Antibody Fv variants against an EthD domain-containing protein

The target is an EthD domain-containing protein from Herpotrichiellaceae, possibly one domain of it. All structures and changes in binding here are predicted, not measured.

Target sequence: MSAGRQPYIRISIFIKRKPGTSSEEFHTHWSGVHADVVRSLPGYLHLCKRYTQFHALPEYQDQEKVMGLPVLPFDGIVEIWIESVDKYVRHVSQEDIVKALAADEQQFMTREDAFIMVGYETLEIGEPVPGFA

Starting design: VH: QVQLQESGAEVMKPGASVKISCKATGYKLPRSMLEWVKQRPGHGLEWIGEILPIFGNTYYNEKFKGKATFTADTSSNTAYMQLSSLTSEDSAVYYCARDYEGESYWGQGTTLTVSS VL: DIELTQSPATLSVTPGDSVSLSCRASQSVDDFLHWYQQKSHESPRLLIKYANELASGIPSRFSGSGSGTDFTLSINSVETEDFGMYFCQQLGEYPFTFGGGTKLEIK

A model of the two together, with the target as the first chain:
């Protein structure tokens, strides 16, 4: 029995590492410095109910296909769970928040190459995320 | 655990400049937003602005542009606020503060007295 | 800049009384509003975050409500350690302004 549609809207942002950075540099900075910056942004932890980073494994990223399917040309996916797209966008679009994120992101990723998906989850197998009502 | 320790009280003459420090322990100051707040008796609390030390990004409340300047020394885990062209209106207690992971941390306050 | 108007300016009560403090914003701040307590000669202490979330280590006699422009801090059965200043701060829009404060004093 599935638990059905899960709470919150999920935003998935597909990112590429900055040219000239190693895979190790990218993944270390992203989960270290960048994660600390995000935690410190005014109001962010109130808006973002869950934040995860999917770190692409380099050995698969260098392949043309895996399981017969083309490999997506991204080094990571940040997953963000929110209650409202409008509330989230309004807040994170404030000039000082944009500037802080841009200054950090310029160190390790290429923002203009990022892609976004906005959607919801249905739980078909397994247990709900702890703390999601 | 996490602490913000400010420099000691200052007595200054009008027209001078002063630099207040805020030393962090228990976390990496350069990677986190740090804010500064002014408190005058009878005027409540005023948000001065914030800095993200690792990249030097600053935001100043318009009321304090030209008055306050934020800097940081990443090697000593210390942030600074310089106040210039001091007047009696700058006499106040000054706090450094951070809001991080849903918690709020405040320095003990630095009392500045500007007298002729 | 968003102006926060706190009322009353002073509230005199006897320990054991229940009280409510008001903070009104000049425009909507959604739920981006914090409440602080400040005792004499101390730094501000966060009580309520984001309108209604009790901060870590704060007694459950404190609660917050409201959204948009009208916010309330409630103290159920005031204790002697609760006397002091109470400030609201909005985080909806830069600069992150504070209210003028409410002094809670013993009657």
């Amino acid at each position: 029995m599935s638990a059905g549609r899960q709470p919150y809207i999920r935003i998935s942002i597909f990112i590429k590492r900055k040219p000239g950075t190693s895979s190790e540099e990218f993944h270390t900075h992203w989960s270290g410095v960048h994660a600390d910056v995000v935690r410190s942004l005014p109001g962010y932890l109130h808006l973002c109910k869950r934040y995860t980073q999917f770190h692409a494994l380099p050995e698969y990223q260098d392949q043309e296909k895996v399981m017969g399917l083309p490999v997506l040309p991204f080094d990571g996916i940040v997953e963000i769970w929110i209650e409202s797209v409008d509330k989230y966008v309004r807040h994170v679009s404030q000039e000082d928040i944009v500037k802080a994120l841009a200054a950090d992101e310029q160190q390790f990723m290429t923002r203009e190459d990022a892609f976004i998906m906005v959607g919801y989850e249905t739980l078909e197998i397994g247990e709900p995320v702890p703390g999601f009502a | 655990q996490v602490q913000l320790q400010e420099s000691g009280a200052e007595v200054m003459k009008p027209g001078a400049s002063v630099k207040i420090s805020c030393k962090a322990t228990g976390y990496k100051l350069p990677r986190s937003m740090l804010e500064w707040v002014k408190q005058r008796p009878g005027h409540g609390l005023e948000w001065i602005g914030e800095i993200l030390p690792i990249f030097g990004n600053t935001y100043y409340n318009e009321k304090f542009k030209g008055k306050a300047t934020f800097t940081a020394d990443t090697s000593s885990n210390t942030a600074y606020m310089q106040l210039s062209s001091l007047t009696s209106e700058d006499s106040a207690v000054y706090y450094c503060a951070r809001d991080y992971e849903g918690e709020s941390y405040w320095g003990q306050g630095t009392t500045l007295t500007v007298s002729s | 800049d968003i102006e926060l108007t706190q009322s009353p300016a002073t509230l005199s009560v006897t320990p054991g009384d229940s009280v409510s403090l008001s903070c009104r914003a000049s425009q909507s701040v959604d739920d981006f509003l914090h409440w602080y307590q400040q005792k004499s000669h101390e730094s501000p202490r966060l009580l309520i975050k984001y309108a209604n979330e009790l901060a870590s280590g704060i007694p459950s006699r404190f609660s917050g409500s409201g959204s948009g422009t009208d916010f309330t801090l409630s103290i159920n059965s005031v204790e002697t350690e609760d006397f002091g200043m109470y400030f609201c701060q909005q985080l909806g829009e830069y600069p992150f302004t504070f209210g003028g404060g409410t002094k809670l004093e013993i009657k």

Numbering runs sequentially along each chain. Binder residues are labelled heavy-chain or light-chain, and unlabelled residues are the target's.

In the starting model, heavy-chain R31 and E101 form salt bridges with D36 and R39, while heavy-chain CDR-H2 lies along helical residues from D96 to D104. Light-chain F32 nestles among G43, H46, L47, K87 and H91, and light-chain D30 and D31 pair with R90 and K87. Light-chain CDR-L3 meets the loop residues P42 and Q94. Each variant is built on the baseline, the best design so far.

Variant 1. Heavy-chain N57Y + Y59I + light-chain Y94F may render the binder more potent at binding the target than the baseline. Heavy-chain N57 hydrogen-bonded to the K99 backbone; the tyrosine instead bonds to D96 and rests on K99 and A100, plausibly burying more helix surface. Heavy-chain I59 keeps contact with D96. Light-chain F94 retains D96 and I97 but lets go of Q94, and heavy-chain Y100 loses its hydrogen bond to D36. All three changes are carried forward, their separate effects unknown.

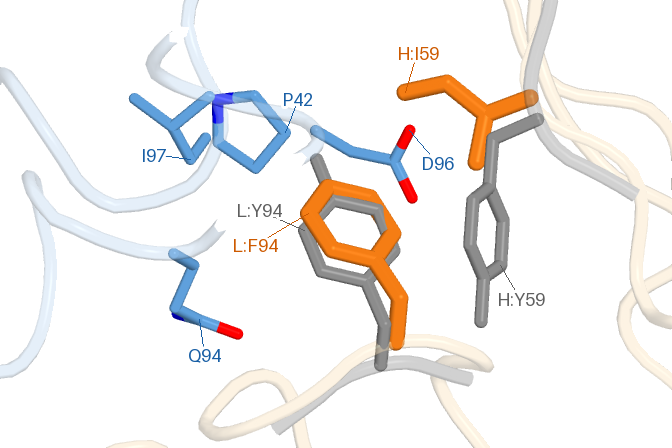
Light-chain Y94F and heavy-chain Y59I beside P42, Q94, D96 and I97, with old side chains gray, new ones orange and target residues blue. Throughout, dashed lines are the polar contacts of just the one model drawn; some don't hold up in repeat predictions, and the text doesn't count them.

Variant 2. Carrying heavy-chain L52T + light-chain L91Y + F96V, the binder is probably far weaker than the baseline. It adopts a different pose. Heavy-chain position 52 trades V37 for a hydrogen bond to S93, and light-chain position 91 moves from grazing H91 to lying against R90. Light-chain position 96 leaves P42, suggesting that valine cannot replace a ring against that proline. The baseline stands.

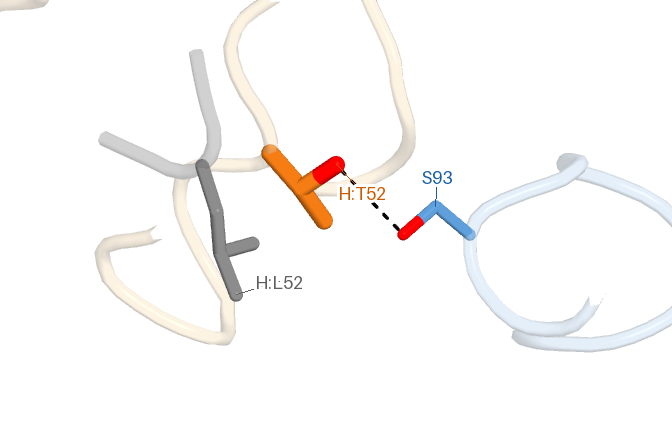
Heavy-chain L52T near S93, with the old binder laid onto the new pose.

Variant 3. If heavy-chain I59H + light-chain E93Y is tested, it should come out behind the baseline. The histidine still meets D96, and the tyrosine only brushes R90 and Q94. Light-chain F94 regains its backbone bond to Q94 but loses I97. Heavy-chain Y57 no longer hydrogen-bonds to D96, which now lies near heavy-chain E50, so repulsion between the acids may contribute. Neither change is kept.

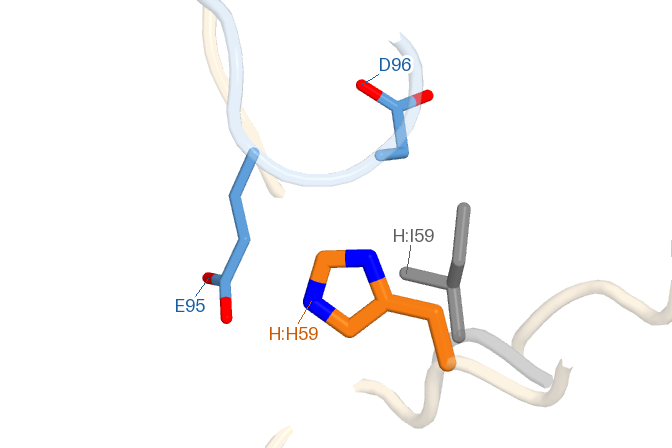
Heavy-chain I59H beside E95 and D96.

Variant 4. Heavy-chain R31F + light-chain F32I + G92R yields a binder predicted to grip the target far less firmly than the baseline. No reliable pose emerges, so only the old contacts offer clues. Phenylalanine cannot form the salt bridge to D36, isoleucine lacks the flat ring that lay among H46, L47 and H91, and arginine crowds a position whose backbone bonded to Q94. The set is dropped.

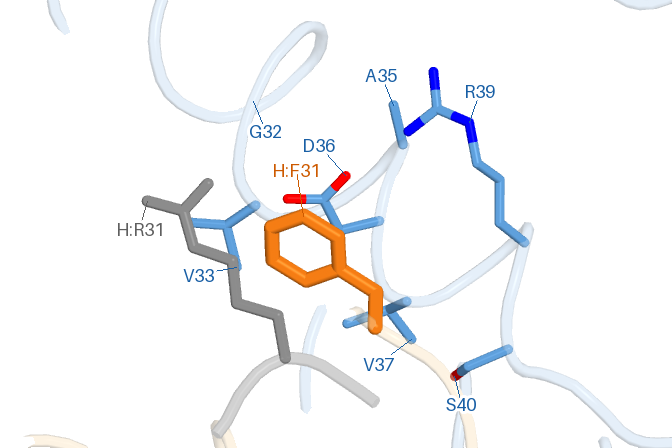
Heavy-chain R31F near V33, D36 and R39, with the variant laid onto the earlier design's pose.

Variant 5. Heavy-chain R31Y + S32H + light-chain Y50S is predicted to leave the binder much less potent than the baseline. Its placement on the target is again uncertain. The changes remove the charge facing D36, enlarge a serine that grazed S40, and take away the ring covering G43 and H46. Any of these could be responsible, and none is retained.

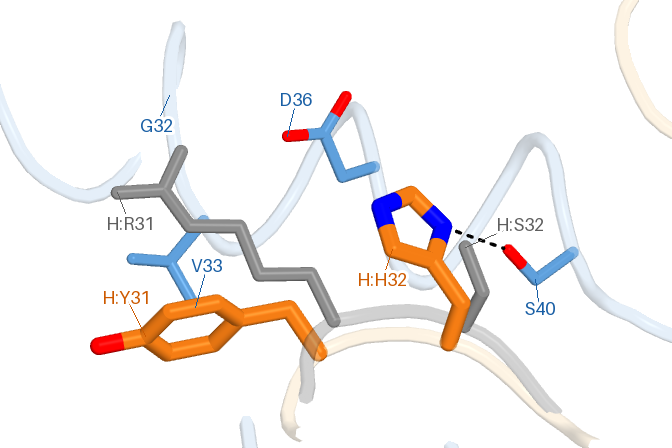
Heavy-chain R31Y and S32H beside G32, V33, D36 and S40.

Variant 6. With heavy-chain P30T + F55I, the binder is probably stronger than the baseline. Heavy-chain F55 lay against A103, D104 and Q107, a largely polar patch; isoleucine instead meets V37, an apparently better hydrophobic match. The threonine skims D36 and S40, where proline had no steady contact. Nearby, heavy-chain L52 moves from V37 to S40 and heavy-chain I54 gains D36. Heavy-chain M33 loses its backbone bond to S40, and heavy-chain R31 leaves V33 and approaches the like-charged R39. Both changes enter the baseline.

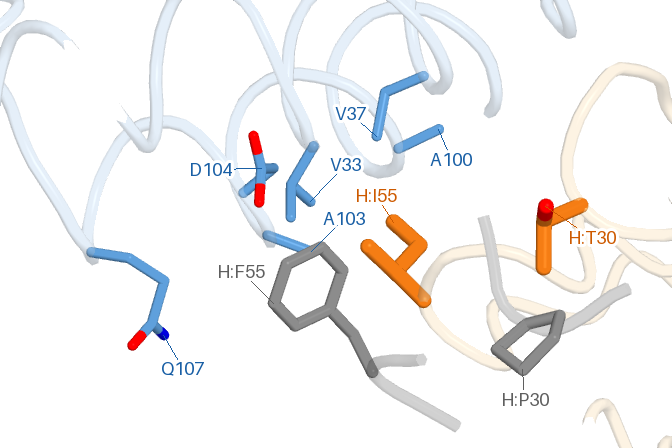
Heavy-chain F55I and P30T with V33, V37, A100, A103, D104 and Q107.

Variant 7. Light-chain F32I + F94W is expected to finish far behind the baseline. The model finds no dependable binding arrangement. In the baseline, light-chain F94 fits among P42, Q94, D96 and I97, with its backbone bonded to Q94. Tryptophan may be too bulky there, but the simultaneous loss of the ring facing H46 and H91 could suffice. Both are discarded.

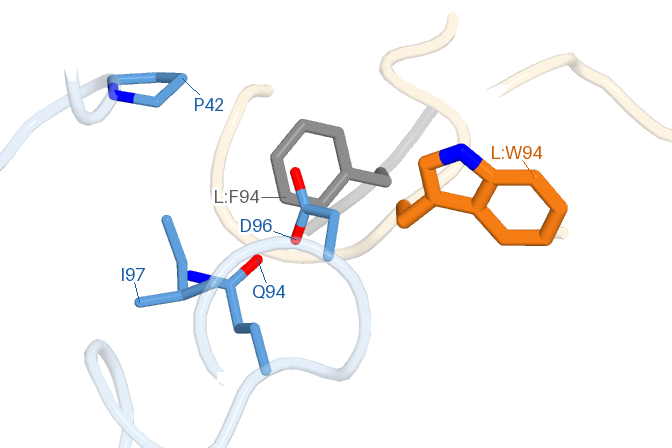
Light-chain F94W among P42, Q94, D96 and I97.

Variant 8. Heavy-chain I54N + light-chain F32Q gives a binder whose computed grip is much looser than the baseline's. Asparagine exchanges packing on V33, D36 and V37 for a hydrogen bond to the V33 backbone. Glutamine only grazes H46 and L47, and the light-chain contacts from D30 and D31 to K87 disappear, as does the bond from light-chain F94 to Q94. Polar amides seem poor substitutes on these partly hydrophobic surfaces. The baseline is unchanged.

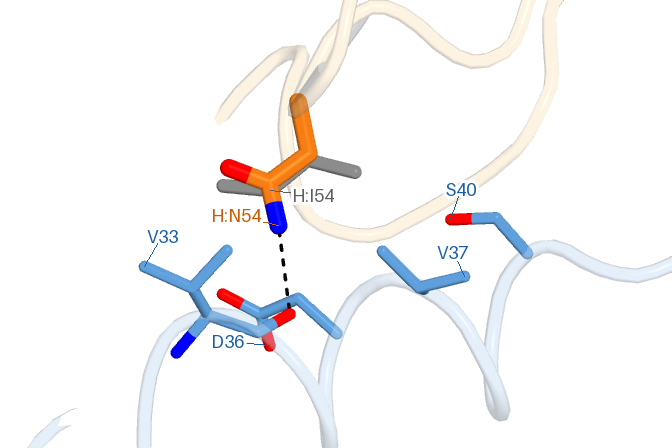
Heavy-chain I54N beside V33, D36, V37 and S40.

Variant 9. Heavy-chain R31Y + light-chain Y50W may make the binder less potent than the baseline. The tyrosine sits only loosely by D36, R39 and S40, removing both the salt bridge and the unfavorable pairing with R39. Tryptophan keeps H46 and adds G43, while heavy-chain Y100 loses L45. The missing salt bridge is a plausible cost, though it is not isolated. The pair is set aside.

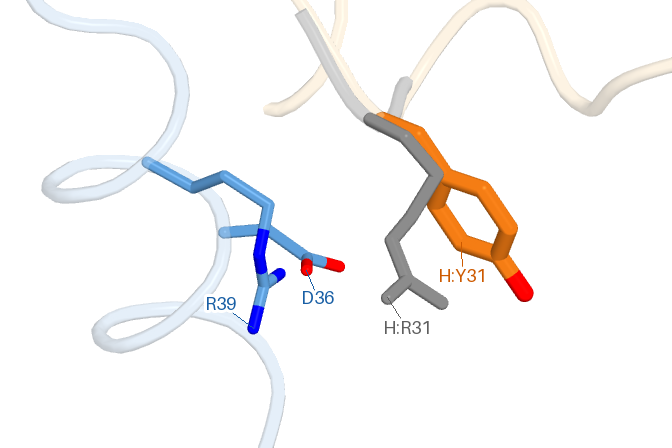
Heavy-chain R31Y beside D36 and R39.

Variant 10. Carrying heavy-chain R31S + light-chain Y50P + E53P, the binder is likely to be far weaker than the baseline. No pose can be assigned with confidence. Serine cannot supply a charge to D36, and the prolines replace a ring resting on H46 and a glutamate skimming it. They may also distort light-chain CDR-L2. None is carried forward.

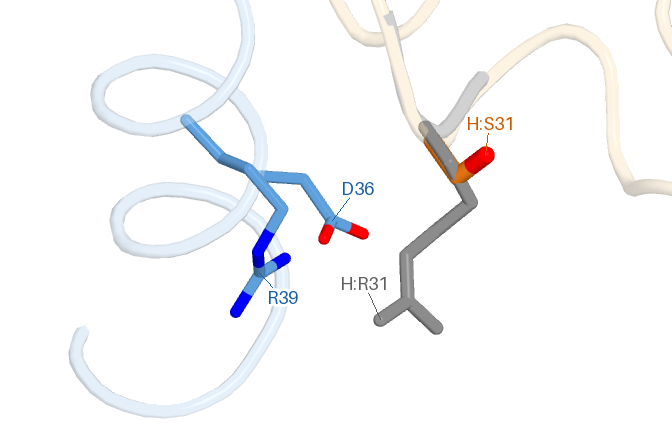
Heavy-chain R31S beside D36 and R39.

Variant 11. If tested, heavy-chain I59V + light-chain Y50A should fall well behind the baseline. The smaller side chains still contact D96 and H46, respectively, and light-chain F32 gains K87, but heavy-chain Y100 loses R39 and L45. Reduced buried surface may matter, although the contacts do not fully explain so large a drop. The baseline holds.

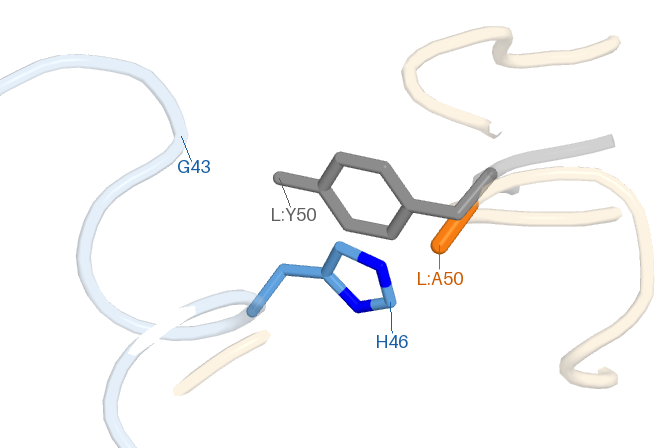
Light-chain Y50A beside G43 and H46.

Variant 12. Heavy-chain L52G + light-chain D30F + F94I yields a binder modelled to hold the target far less firmly than the baseline. The pose shifts. Glycine gives up S40, phenylalanine meets E83 in place of K87 and the R90 salt bridge, and isoleucine leaves the site around Q94 for D86. Heavy-chain I54, I55 and Y57 also lose contacts, suggesting that too many anchors are removed together. The changes are dropped.

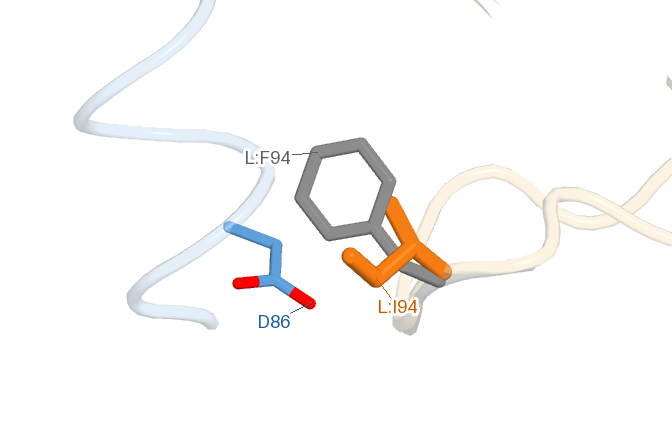
Light-chain F94I near D86, with the old binder laid onto the new pose.

Variant 13. Heavy-chain M33A + Y57Q + I59Y may lower the binder's potency relative to the baseline. Alanine loses methionine's contact with P42 and only skims S40. Glutamine gives up the hydrogen bond to D96 and merely brushes K99, A100 and A103. The restored heavy-chain Y59 bonds to the D96 backbone, while light-chain F94 loses I97. That new bond apparently does not offset the lost packing, and the set is not kept.

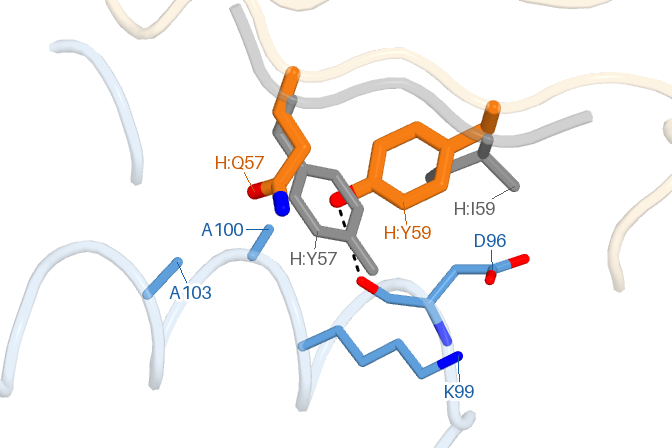
Heavy-chain Y57Q and I59Y with D96, K99, A100 and A103.

Variant 14. With heavy-chain S32M + light-chain F94V, the binder is probably much weaker than the baseline. Methionine grazes S40 just as serine did. Valine retains only D96, losing P42, Q94 and I97, presumably because it underfills the site. Heavy-chain Y57 also loses its bond to D96, and heavy-chain E50 comes close to that acid. The baseline stays.

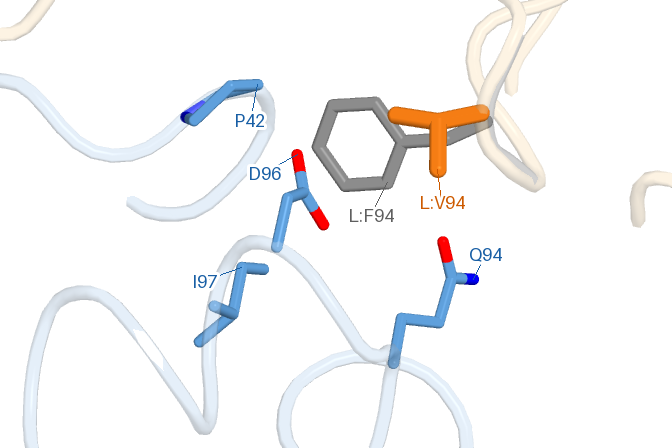
Light-chain F94V among P42, Q94, D96 and I97.

Variant 15. Heavy-chain I55V + light-chain F32I + G92R is predicted to come out far behind the baseline. Valine meets D104 instead of V37, and isoleucine keeps only a slight touch on H46. Arginine loses the backbone bond to Q94 and lies against R90, where repulsion is likely. The salt bridge from light-chain D31 to K87 also breaks, as with light-chain F32Q, hinting that the ring supports its neighbors. None is adopted.

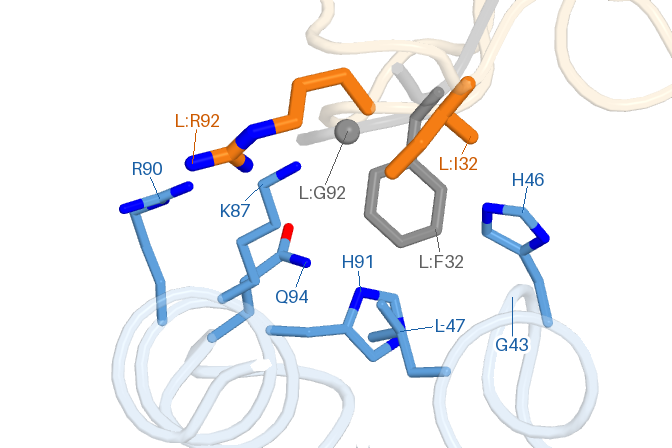
Light-chain F32I and G92R with H46, L47, K87, R90, H91 and Q94.

Variant 16. Heavy-chain M33A + I54V + light-chain L91V yields a binder expected to grip the target more firmly than the baseline. Alanine again leaves P42 and skims S40. Heavy-chain V54 preserves packing on V33, D36 and V37, and light-chain V91 grazes H91 as leucine did. The contacts do not explain the gain, though smaller side chains may ease crowding. Heavy-chain M33A also appeared in variant 13, so its effect may depend on the accompanying changes. All three are kept.

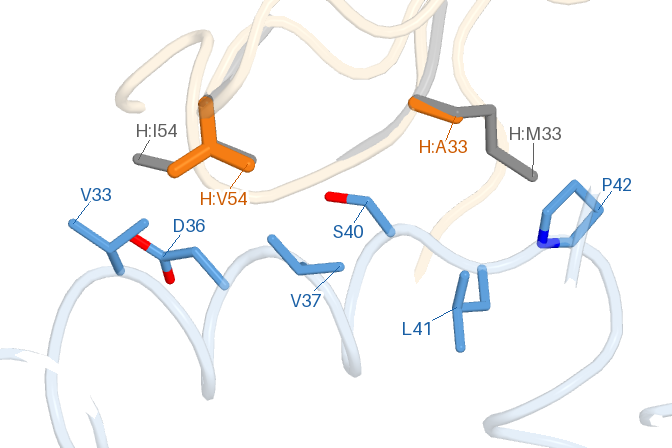
Heavy-chain I54V and M33A with V33, D36, V37, S40, L41 and P42.

Variant 16 is the best design overall, with a confidently modelled interface and predicted binding far better than the start. It carries heavy-chain P30T + M33A + I54V + F55I + N57Y + Y59I and light-chain L91V + Y94F.

Final design: VH: QVQLQESGAEVMKPGASVKISCKATGYKLTRSALEWVKQRPGHGLEWIGEILPVIGYTIYNEKFKGKATFTADTSSNTAYMQLSSLTSEDSAVYYCARDYEGESYWGQGTTLTVSS VL: DIELTQSPATLSVTPGDSVSLSCRASQSVDDFLHWYQQKSHESPRLLIKYANELASGIPSRFSGSGSGTDFTLSINSVETEDFGMYFCQQVGEFPFTFGGGTKLEIK

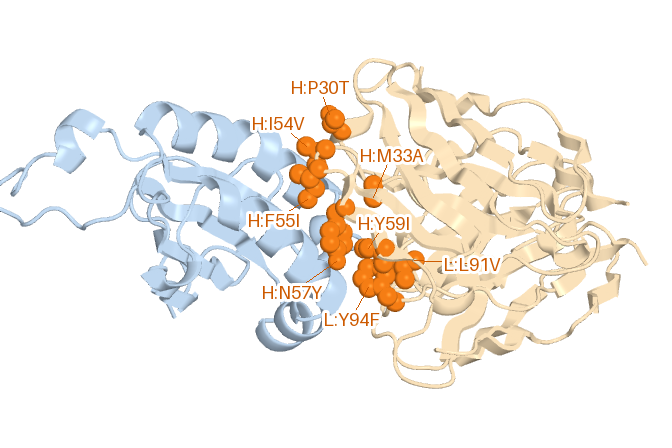
The whole final complex, with the target pale blue, the binder pale orange and side chains that differ from the start as orange spheres.

Because changes always came in groups, preferences at single positions are inferences. The predictions favor aromatic rings at light-chain F32, against G43, H46, L47 and H91, and at light-chain F94, against P42, Q94, D96 and I97. Every variant replacing either phenylalanine fares far worse. They also favor light-chain Y50 on H46, light-chain F96 on P42, and heavy-chain Y57 bonding to D96 while covering K99 and A100.

Around V33, V37 and S40, the predictions favor branched aliphatic side chains at heavy-chain positions 52, 54 and 55, with isoleucine also preferred at heavy-chain position 59 beside D96. Opposite charges pair heavy-chain R31 with D36, light-chain D30 with R90, and light-chain D31 with K87, while light-chain G92 offers its backbone to Q94.

The predictions argue against removing those salt bridges, shrinking the rings, or enlarging light-chain F94 to tryptophan. They likewise disfavor a polar residue at heavy-chain position 54, prolines in light-chain CDR-L2, and an arginine at light-chain position 92 facing R90.